Designing a nanobody against a nucleotidyltransferase domain-containing protein

The target is a nucleotidyltransferase domain-containing protein.

Target sequence: MGTWETIRKIYEKKREEREELRRRMIRKVLKALDRLSENVEFEEAVIFGSIVKPFCFTELSDVDVAFKGLERDKLFYAAAFLSDEIGRDVDVVELESIRFADRITREGLRWRRGSSC

Starting nanobody: DVQLVESGGGSVQAGGSLRLSCAASGKTSNLYAMGWFRQAPGKEREGVAAGFARSGSTYYADSVKGRFTVSLDNAENTVYLQMNSLKPEDTALYYCAALINLFGDPSVLYLRAYWGQGTQVTVSS

The two are predicted to dock like this:
């Protein structure tokens, strides 16, 4: 009987579908950061959380973006712009204010100006 | 969860005034900022004005400085936009947005944006 193989195929298809969603969303976030950078100055932006973890991102997941060198009076514009551009909840984090900043920088995906890939 | 309700939109002749308001309800105890974006037909959404809960500072787009005044009532979690000397170019759908700190410790900035549904402002010449 192919029940075990059928279950395995369904599992593997769902894993691949999650990866496609995750990769598409990463590209969308990188493009949104490119556009944000046209009006707002910052030194670094790092995408982190479930979106950078293989197989962990779903339709219900938030997007997490951390900034270094973003002035606090620009935080409102940045957070609202990204949420609108991306079309889902976005958490914006000030790297300078958190004690796990090194981990985010090490484990996250760093944005590079002018490249969505 | 946070819900935003705008009011005060409408039609007015050029040179007139309107006052927008937006009230936030729900999990608002850590409100960081509230403010306004607008989107005219065929244009990108742009920031208009914001007020910051802790610092009391404000932000304005260059196109509205001197004509618009934003104020944030922290006790009521309500932001206002007084729009004076209105121009046809101010015609847009005006959106309220709120920025909530997800951490209880205010020295840590971990912020989520919430949006209202928008209120129409129309300025006729």
């Amino acid at each position: 009987m192919g029940t075990w193989e059928t279950i395995r195929k369904i599992y593997e298809k769902k894993r691949e579908e999650r990866e496609e969603l995750r990769r598409r969303m990463i590209r969308k976030v990188l493009k949104a950061l490119d556009r944000l950078s046209e009006n707002v100055e910052f030194e670094e932006a790092v995408i982190f959380g479930s979106i950078v973890k293989p197989f962990c991102f779903t339709e219900l997941s938030d997007v997490d973006v951390a900034f270094k060198g973003l002035e606090r009076d620009k935080l409102f514009y940045a957070a609202a712009f990204l949420s609108d551009e991306i079309g889902r909840d976005v958490d914006v984090v000030e790297l300078e204010s958190i004690r796990f900043a090194d981990r985010i920088t090490r484990e996250g995906l760093r944005w590079r100006r002018g490249s969505s890939c | 969860d946070v819900q935003l309700v705008e009011s005060g939109g409408g039609s007015v002749q050029a040179g007139g005034s309107l006052r927008l308001s937006c009230a936030a309800s729900g999990k608002t105890s850590n409100l960081y900022a509230m403010g306004w974006f607008r989107q005219a037909p065929g244009k990108e959404r742009e920031g208009v004005a914001a007020g910051f809960a802790r610092s009391g500072s404000t932000y304005y787009a260059d196109s509205v400085k001197g004509r618009f005044t934003v104020s944030l009532d922290n006790a009521e979690n309500t932001v206002y936009l007084q729009m004076n000397s209105l121009k046809p170019e101010d015609t847009a759908l005006y959106y309220c947005a709120a920025l909530i700190n997800l951490f209880g410790d205010p020295s840590v900035l971990y912020l989520r944006a919430y949006w209202g549904q928008g209120t129409q402002v129309t300025v006729s010449s």

The site spans a target helix bearing Leu75, Phe76, Ala79 and Ala80, a strand from Val90 to Glu94, and nearby Phe48, Asp62 and Asp64. Numbering is sequential along each chain rather than by an antibody scheme, and every swap is in the binder. All structures and binding effects here are computed, so however plausible, they remain unmeasured.

Design 1. CDR1's Gly35 grazes target Phe76, while CDR3's Leu109 packs against target Arg72 and Glu94. What follows from Gly35→Asp and Leu109→Met?

Prediction: Expected affinity drops sharply, and the starting design remains the running best. The binder docks differently, with Met109 at target Glu38 and Phe81. Asp35 has no steady partner; a charge beside Phe76 may disfavor the original pose.

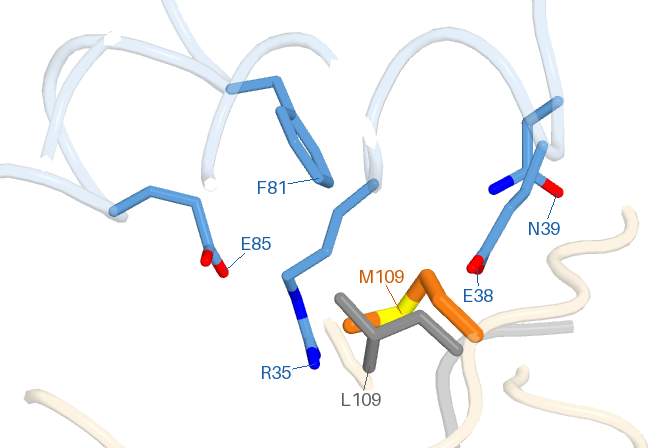
Leu109→Met near target Glu38 and Phe81, with the earlier binder superimposed (old side chain gray, new orange, target residues blue). Each close-up shows one of several predicted models, with close polar atoms joined by dashes; the text goes by what most predictions agree on, which may be fewer bonds.

Design 2. In CDR1, Leu31 has no steady target contact and Tyr32 rests on target Leu75. How do Leu31→Ile and Tyr32→Phe fare?

Prediction: The pair is superior by the score and becomes the running best. Ile31 stays off the target, and Phe32 keeps Leu75. Shedding a hydroxyl may suit that nonpolar neighbor, though either swap could be responsible.

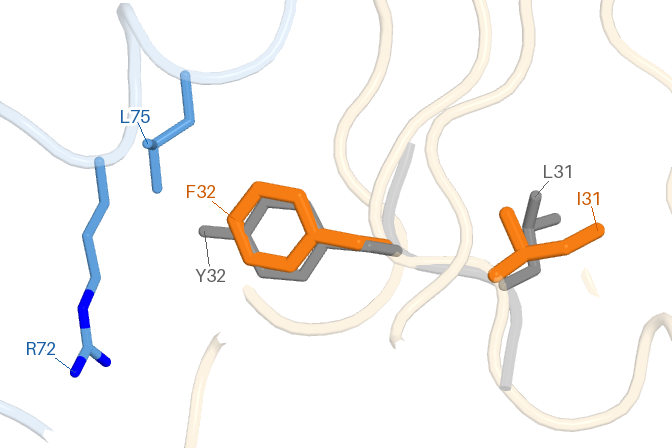
Tyr32→Phe and Leu31→Ile with target Arg72 and Leu75.

Design 3. CDR1's Met34 brushes target Phe76, and CDR2's Phe52 packs against target Asp73 and Phe76. What do Met34→Ile and Phe52→Asn do?

Prediction: They are predicted to destabilize the complex greatly and are dropped. Ile34 still brushes Phe76, but Asn52 only skims Asp73, and binder residues 112, 113 and 115 lose contacts. The cause may be this wider disturbance.

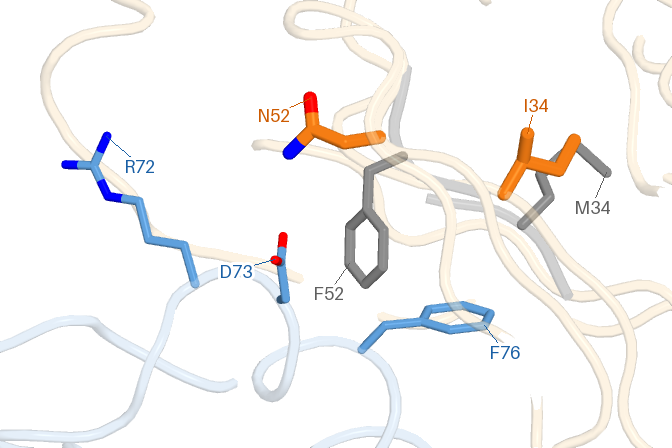
Phe52→Asn and Met34→Ile with target Arg72, Asp73 and Phe76.

Design 4. Binder Phe32 lies on target Leu75, and neighboring Ala33 on target Phe76. What happens with Phe32→Trp and Ala33→Leu?

Prediction: The design is far inferior by the score and is discarded. No reliable pose emerges, perhaps because two larger side chains crowd the helix.

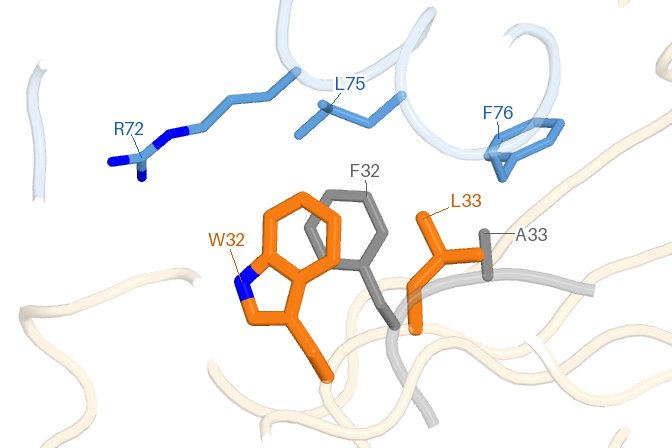
Phe32→Trp and Ala33→Leu with target Arg72, Leu75 and Phe76.

Design 5. In CDR3, Tyr110 packs against target Phe48, Asp91 and Val93 and hydrogen-bonds to target Asp64, while Ala113 touches target Ala79. What about Tyr110→Asp with Ala113→Pro?

Prediction: A large loss of affinity is expected, so neither is kept. The pose is uncertain. Aspartate could repel the target's acids, and proline could distort the binder's backbone.

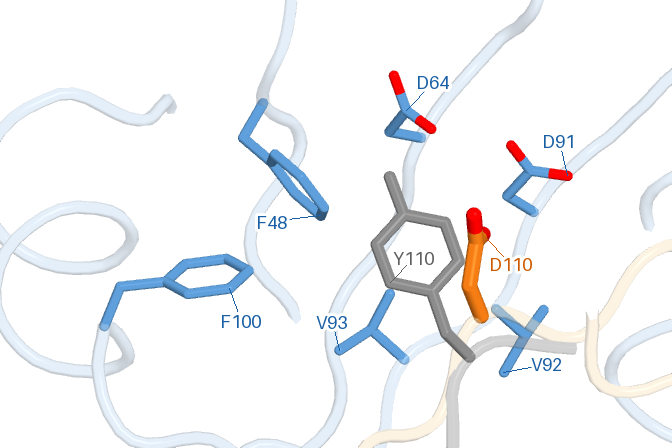
Tyr110→Asp, superimposed on the earlier pose, with target Phe48, Asp64, Asp91 and Val93.

Design 6. Binder Phe32 contacts target Leu75, and CDR3's Val108 grazes target Ser97 and Ile98. How do Phe32→Gly and Val108→Ile compare?

Prediction: Strong destabilization is predicted, and the running best stands. With no dependable pose, contacts offer no explanation, though glycine may loosen CDR1.

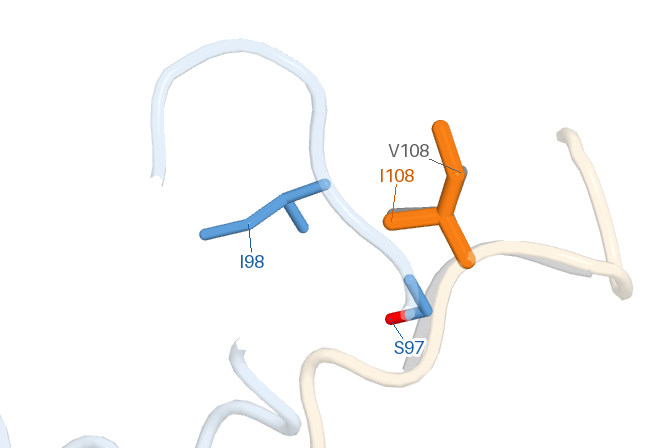
Val108→Ile with target Ser97 and Ile98.

Design 7. Binder Ala33 sits against target Phe76. What does Ala33→Val do alone?

Prediction: It is expected to reduce affinity and is not adopted here. Val33 keeps Phe76, but binder Phe52 loses it, and binder Arg112 and Ala113 lose target Asp89 and Ala79, respectively. The added bulk may shift this design's fit.

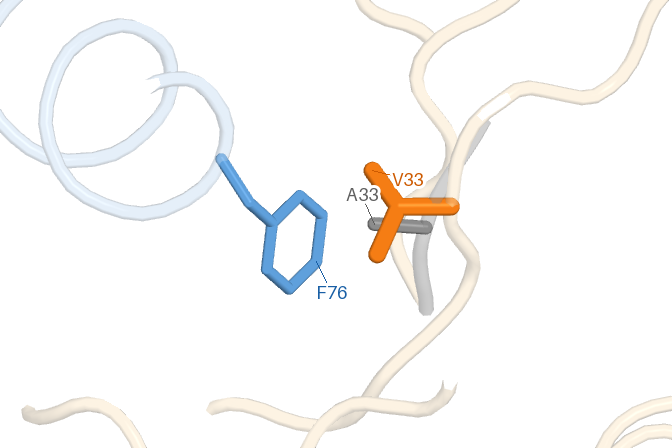
Ala33→Val with target Phe76.

Design 8. CDR3's Ala113 touches only Ala79 on the target. What is the effect of Ala113→Leu?

Prediction: The swap is predicted to stabilize the complex and joins the running best. Leu113 reaches target Phe76, Ala79 and Ala80, and binder Leu111 gains target Val92, although a few other contacts lapse. Leucine probably fills nonpolar space that alanine leaves open.

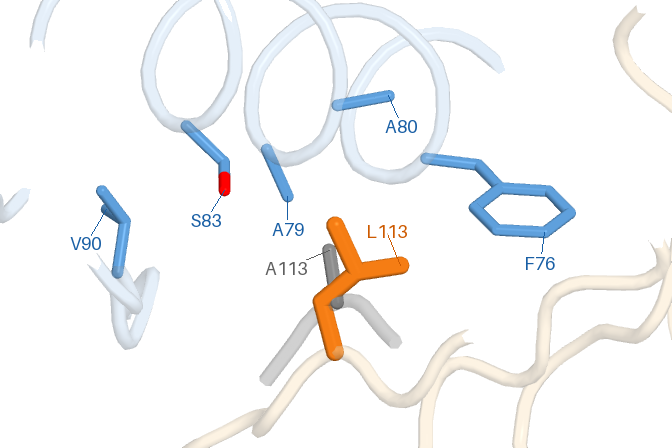
Ala113→Leu with target Phe76, Ala79 and Ala80.

Design 9. Binder Val108 skims target Ser97 and Ile98, while Leu111 packs against target Leu75 and Val92 and bonds to Val92 backbone to backbone. What comes of Val108→Ser and Leu111→Gly?

Prediction: Expected affinity is about unchanged, and neither is retained. Ser108 hydrogen-bonds to the Ser97 backbone, and Gly111 preserves the Val92 bond. Binder Leu99 and Leu109 take up Val92 and Leu75, respectively, possibly compensating for the missing side chain.

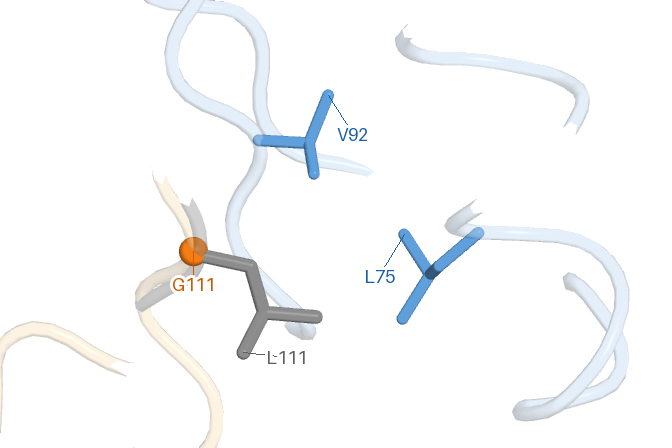
Leu111→Gly with target Leu75 and Val92.

Design 10. CDR3's Arg112 forms salt bridges with target Asp62 and Asp91. How does Arg112→Leu fare?

Prediction: Affinity is expected to fall steeply, so arginine stays. Leu112 packs against Asp91, but both salt bridges vanish, suggesting that this acidic patch needs a positive partner.

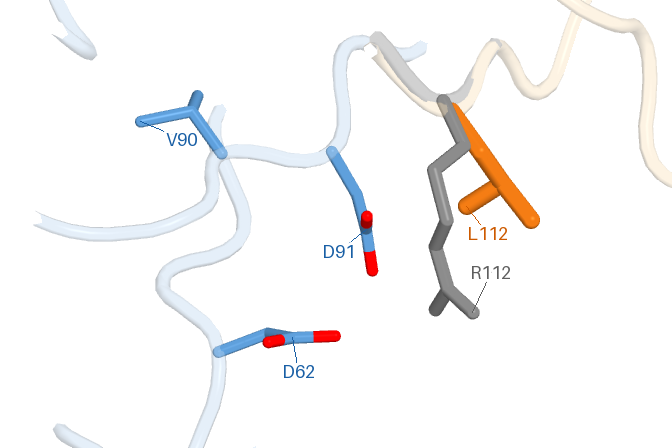
Arg112→Leu with target Asp62, Val90 and Asp91.

Design 11. Binder Tyr110 now packs against target Phe48, Asp91, Val93 and Phe100, and hydrogen-bonds to target Asp64. What does Tyr110→Phe change?

Prediction: The two are about level by the score, and tyrosine remains. Phe110 loses the hydrogen bond and Phe100 but keeps the other packing. The ring apparently matters more than its hydroxyl.

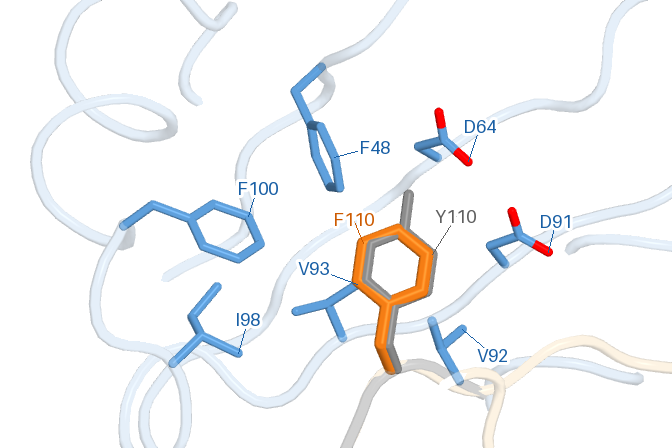
Tyr110→Phe with target Phe48, Asp64, Asp91, Val93 and Phe100.

Design 12. Binder Phe52 lies against target Asp73 and Phe76, and Leu113 against target Phe76, Ala79 and Ala80. What follows from Phe52→Ser and Leu113→Ile?

Prediction: Predicted stability hardly moves, and the running best holds. Ser52 merely brushes Asp73, while Ile113 keeps leucine's partners and adds a backbone hydrogen bond with target Val90. The ring at 52 seems dispensable here, so its loss alone may not explain design 3.

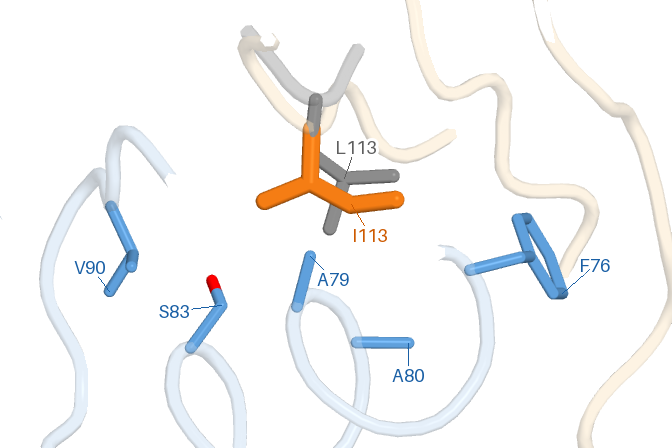
Leu113→Ile with target Phe76, Ala79, Ala80 and Val90.

Design 13. In CDR3, Ser107 grazes target Arg72 and Ser97, and Arg112 pairs with target Asp62 and Asp91. What about Ser107→Asp with Arg112→Tyr?

Prediction: The result is inferior by the score and is set aside. Asp107 stays peripheral, and binder Leu111 loses its packing against target Val92. Tyr112 packs against and hydrogen-bonds to target Asp89, probably an incomplete substitute for the salt bridges.

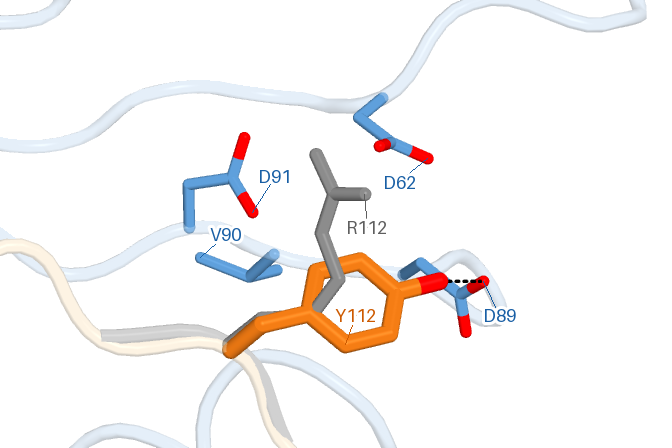
Arg112→Tyr with target Asp62, Asp89 and Asp91.

Design 14. Binder Leu111 contacts target Leu75 and Val92, next to Arg112 and its salt bridges. What do Leu111→Glu and Arg112→Phe do?

Prediction: The complex is predicted to be severely destabilized, and both are rejected. No trustworthy pose appears. Removing the positive charge and adding a negative one near target acids could each contribute.

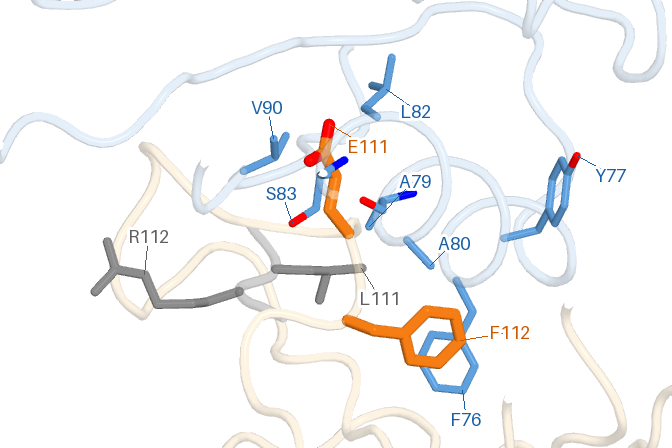
Arg112→Phe and Leu111→Glu, superimposed on the earlier pose, with target Phe76, Ala79, Ser83 and Val90.

Design 15. Binder Tyr110 sits among target Phe48, Val93, Phe100, Asp64 and Asp91. How does Tyr110→Arg compare?

Prediction: It is expected to reduce affinity greatly and is not carried forward. Arg110 forms salt bridges with both aspartates and keeps Val93, yet loses Phe48 and Phe100. Charge pairing seemingly cannot replace aromatic packing in this pocket.

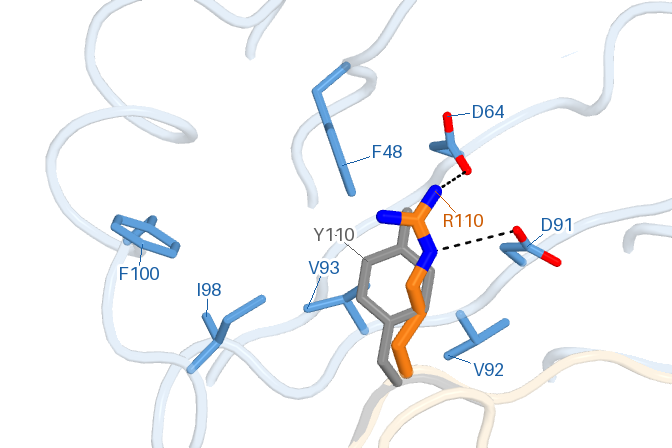
Tyr110→Arg with target Phe48, Asp64, Asp91, Val93 and Phe100.

Design 16. Binder Ala33 touches target Phe76, and CDR3's Gly104 has no steady target contact. What happens with Ala33→Val and Gly104→Asp?

Prediction: Together they are expected to enhance affinity, giving a new running best. Val33 packs against Phe76, and Asp104 stays off the target. Binder Leu99 gains target Ala79 and Val92, and Leu113 bonds to the target Val90 backbone while losing Ala80. Binder Phe52 again loses Phe76. The reversal from design 7 could reflect Asp104, Leu113 or both.

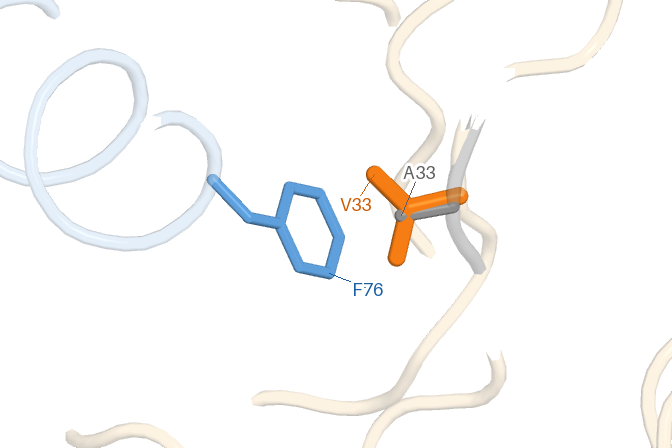
Ala33→Val with target Phe76.

The overall best is design 16, which carries Leu31→Ile, Tyr32→Phe, Ala33→Val, Gly104→Asp and Ala113→Leu. It is far superior to the start by the score, with a confidently modelled interface.

Final nanobody: DVQLVESGGGSVQAGGSLRLSCAASGKTSNIFVMGWFRQAPGKEREGVAAGFARSGSTYYADSVKGRFTVSLDNAENTVYLQMNSLKPEDTALYYCAALINLFDDPSVLYLRLYWGQGTQVTVSS

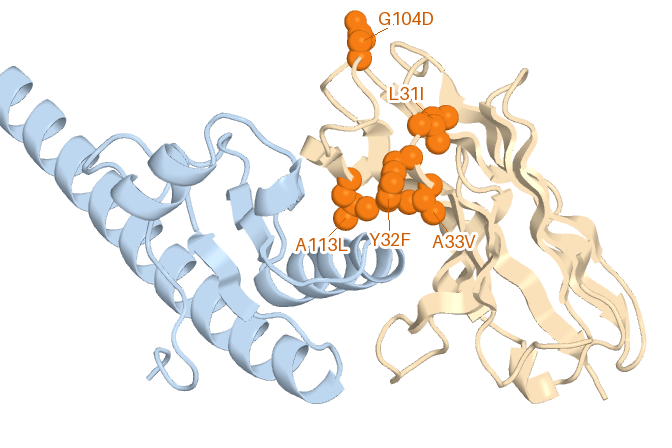
The final complex, with the target pale blue, the binder pale orange and side chains that differ from the start as orange spheres.

The predictions favor nonpolar cover for the target helix around Leu75, Phe76 and Ala79. The binder supplies Phe32, a small residue at 33 (valine only in some settings), Phe37, Leu99, and leucine or probably isoleucine at 113. Along the target strand, they favor backbone hydrogen bonds from binder positions 109, 111 and 113, an aromatic ring at 110, and arginine at 112 facing target Asp62 and Asp91. Binder Glu44 and Arg45 add salt bridges to target Arg35 and Asp84, though neither is varied.

The predictions disfavor charge at binder position 110 and uncharged replacements at 112. On the weaker evidence of paired swaps, they also argue against acids at 35 or 111, proline at 113, glycine at 32, and enlarging 32 and 33 together.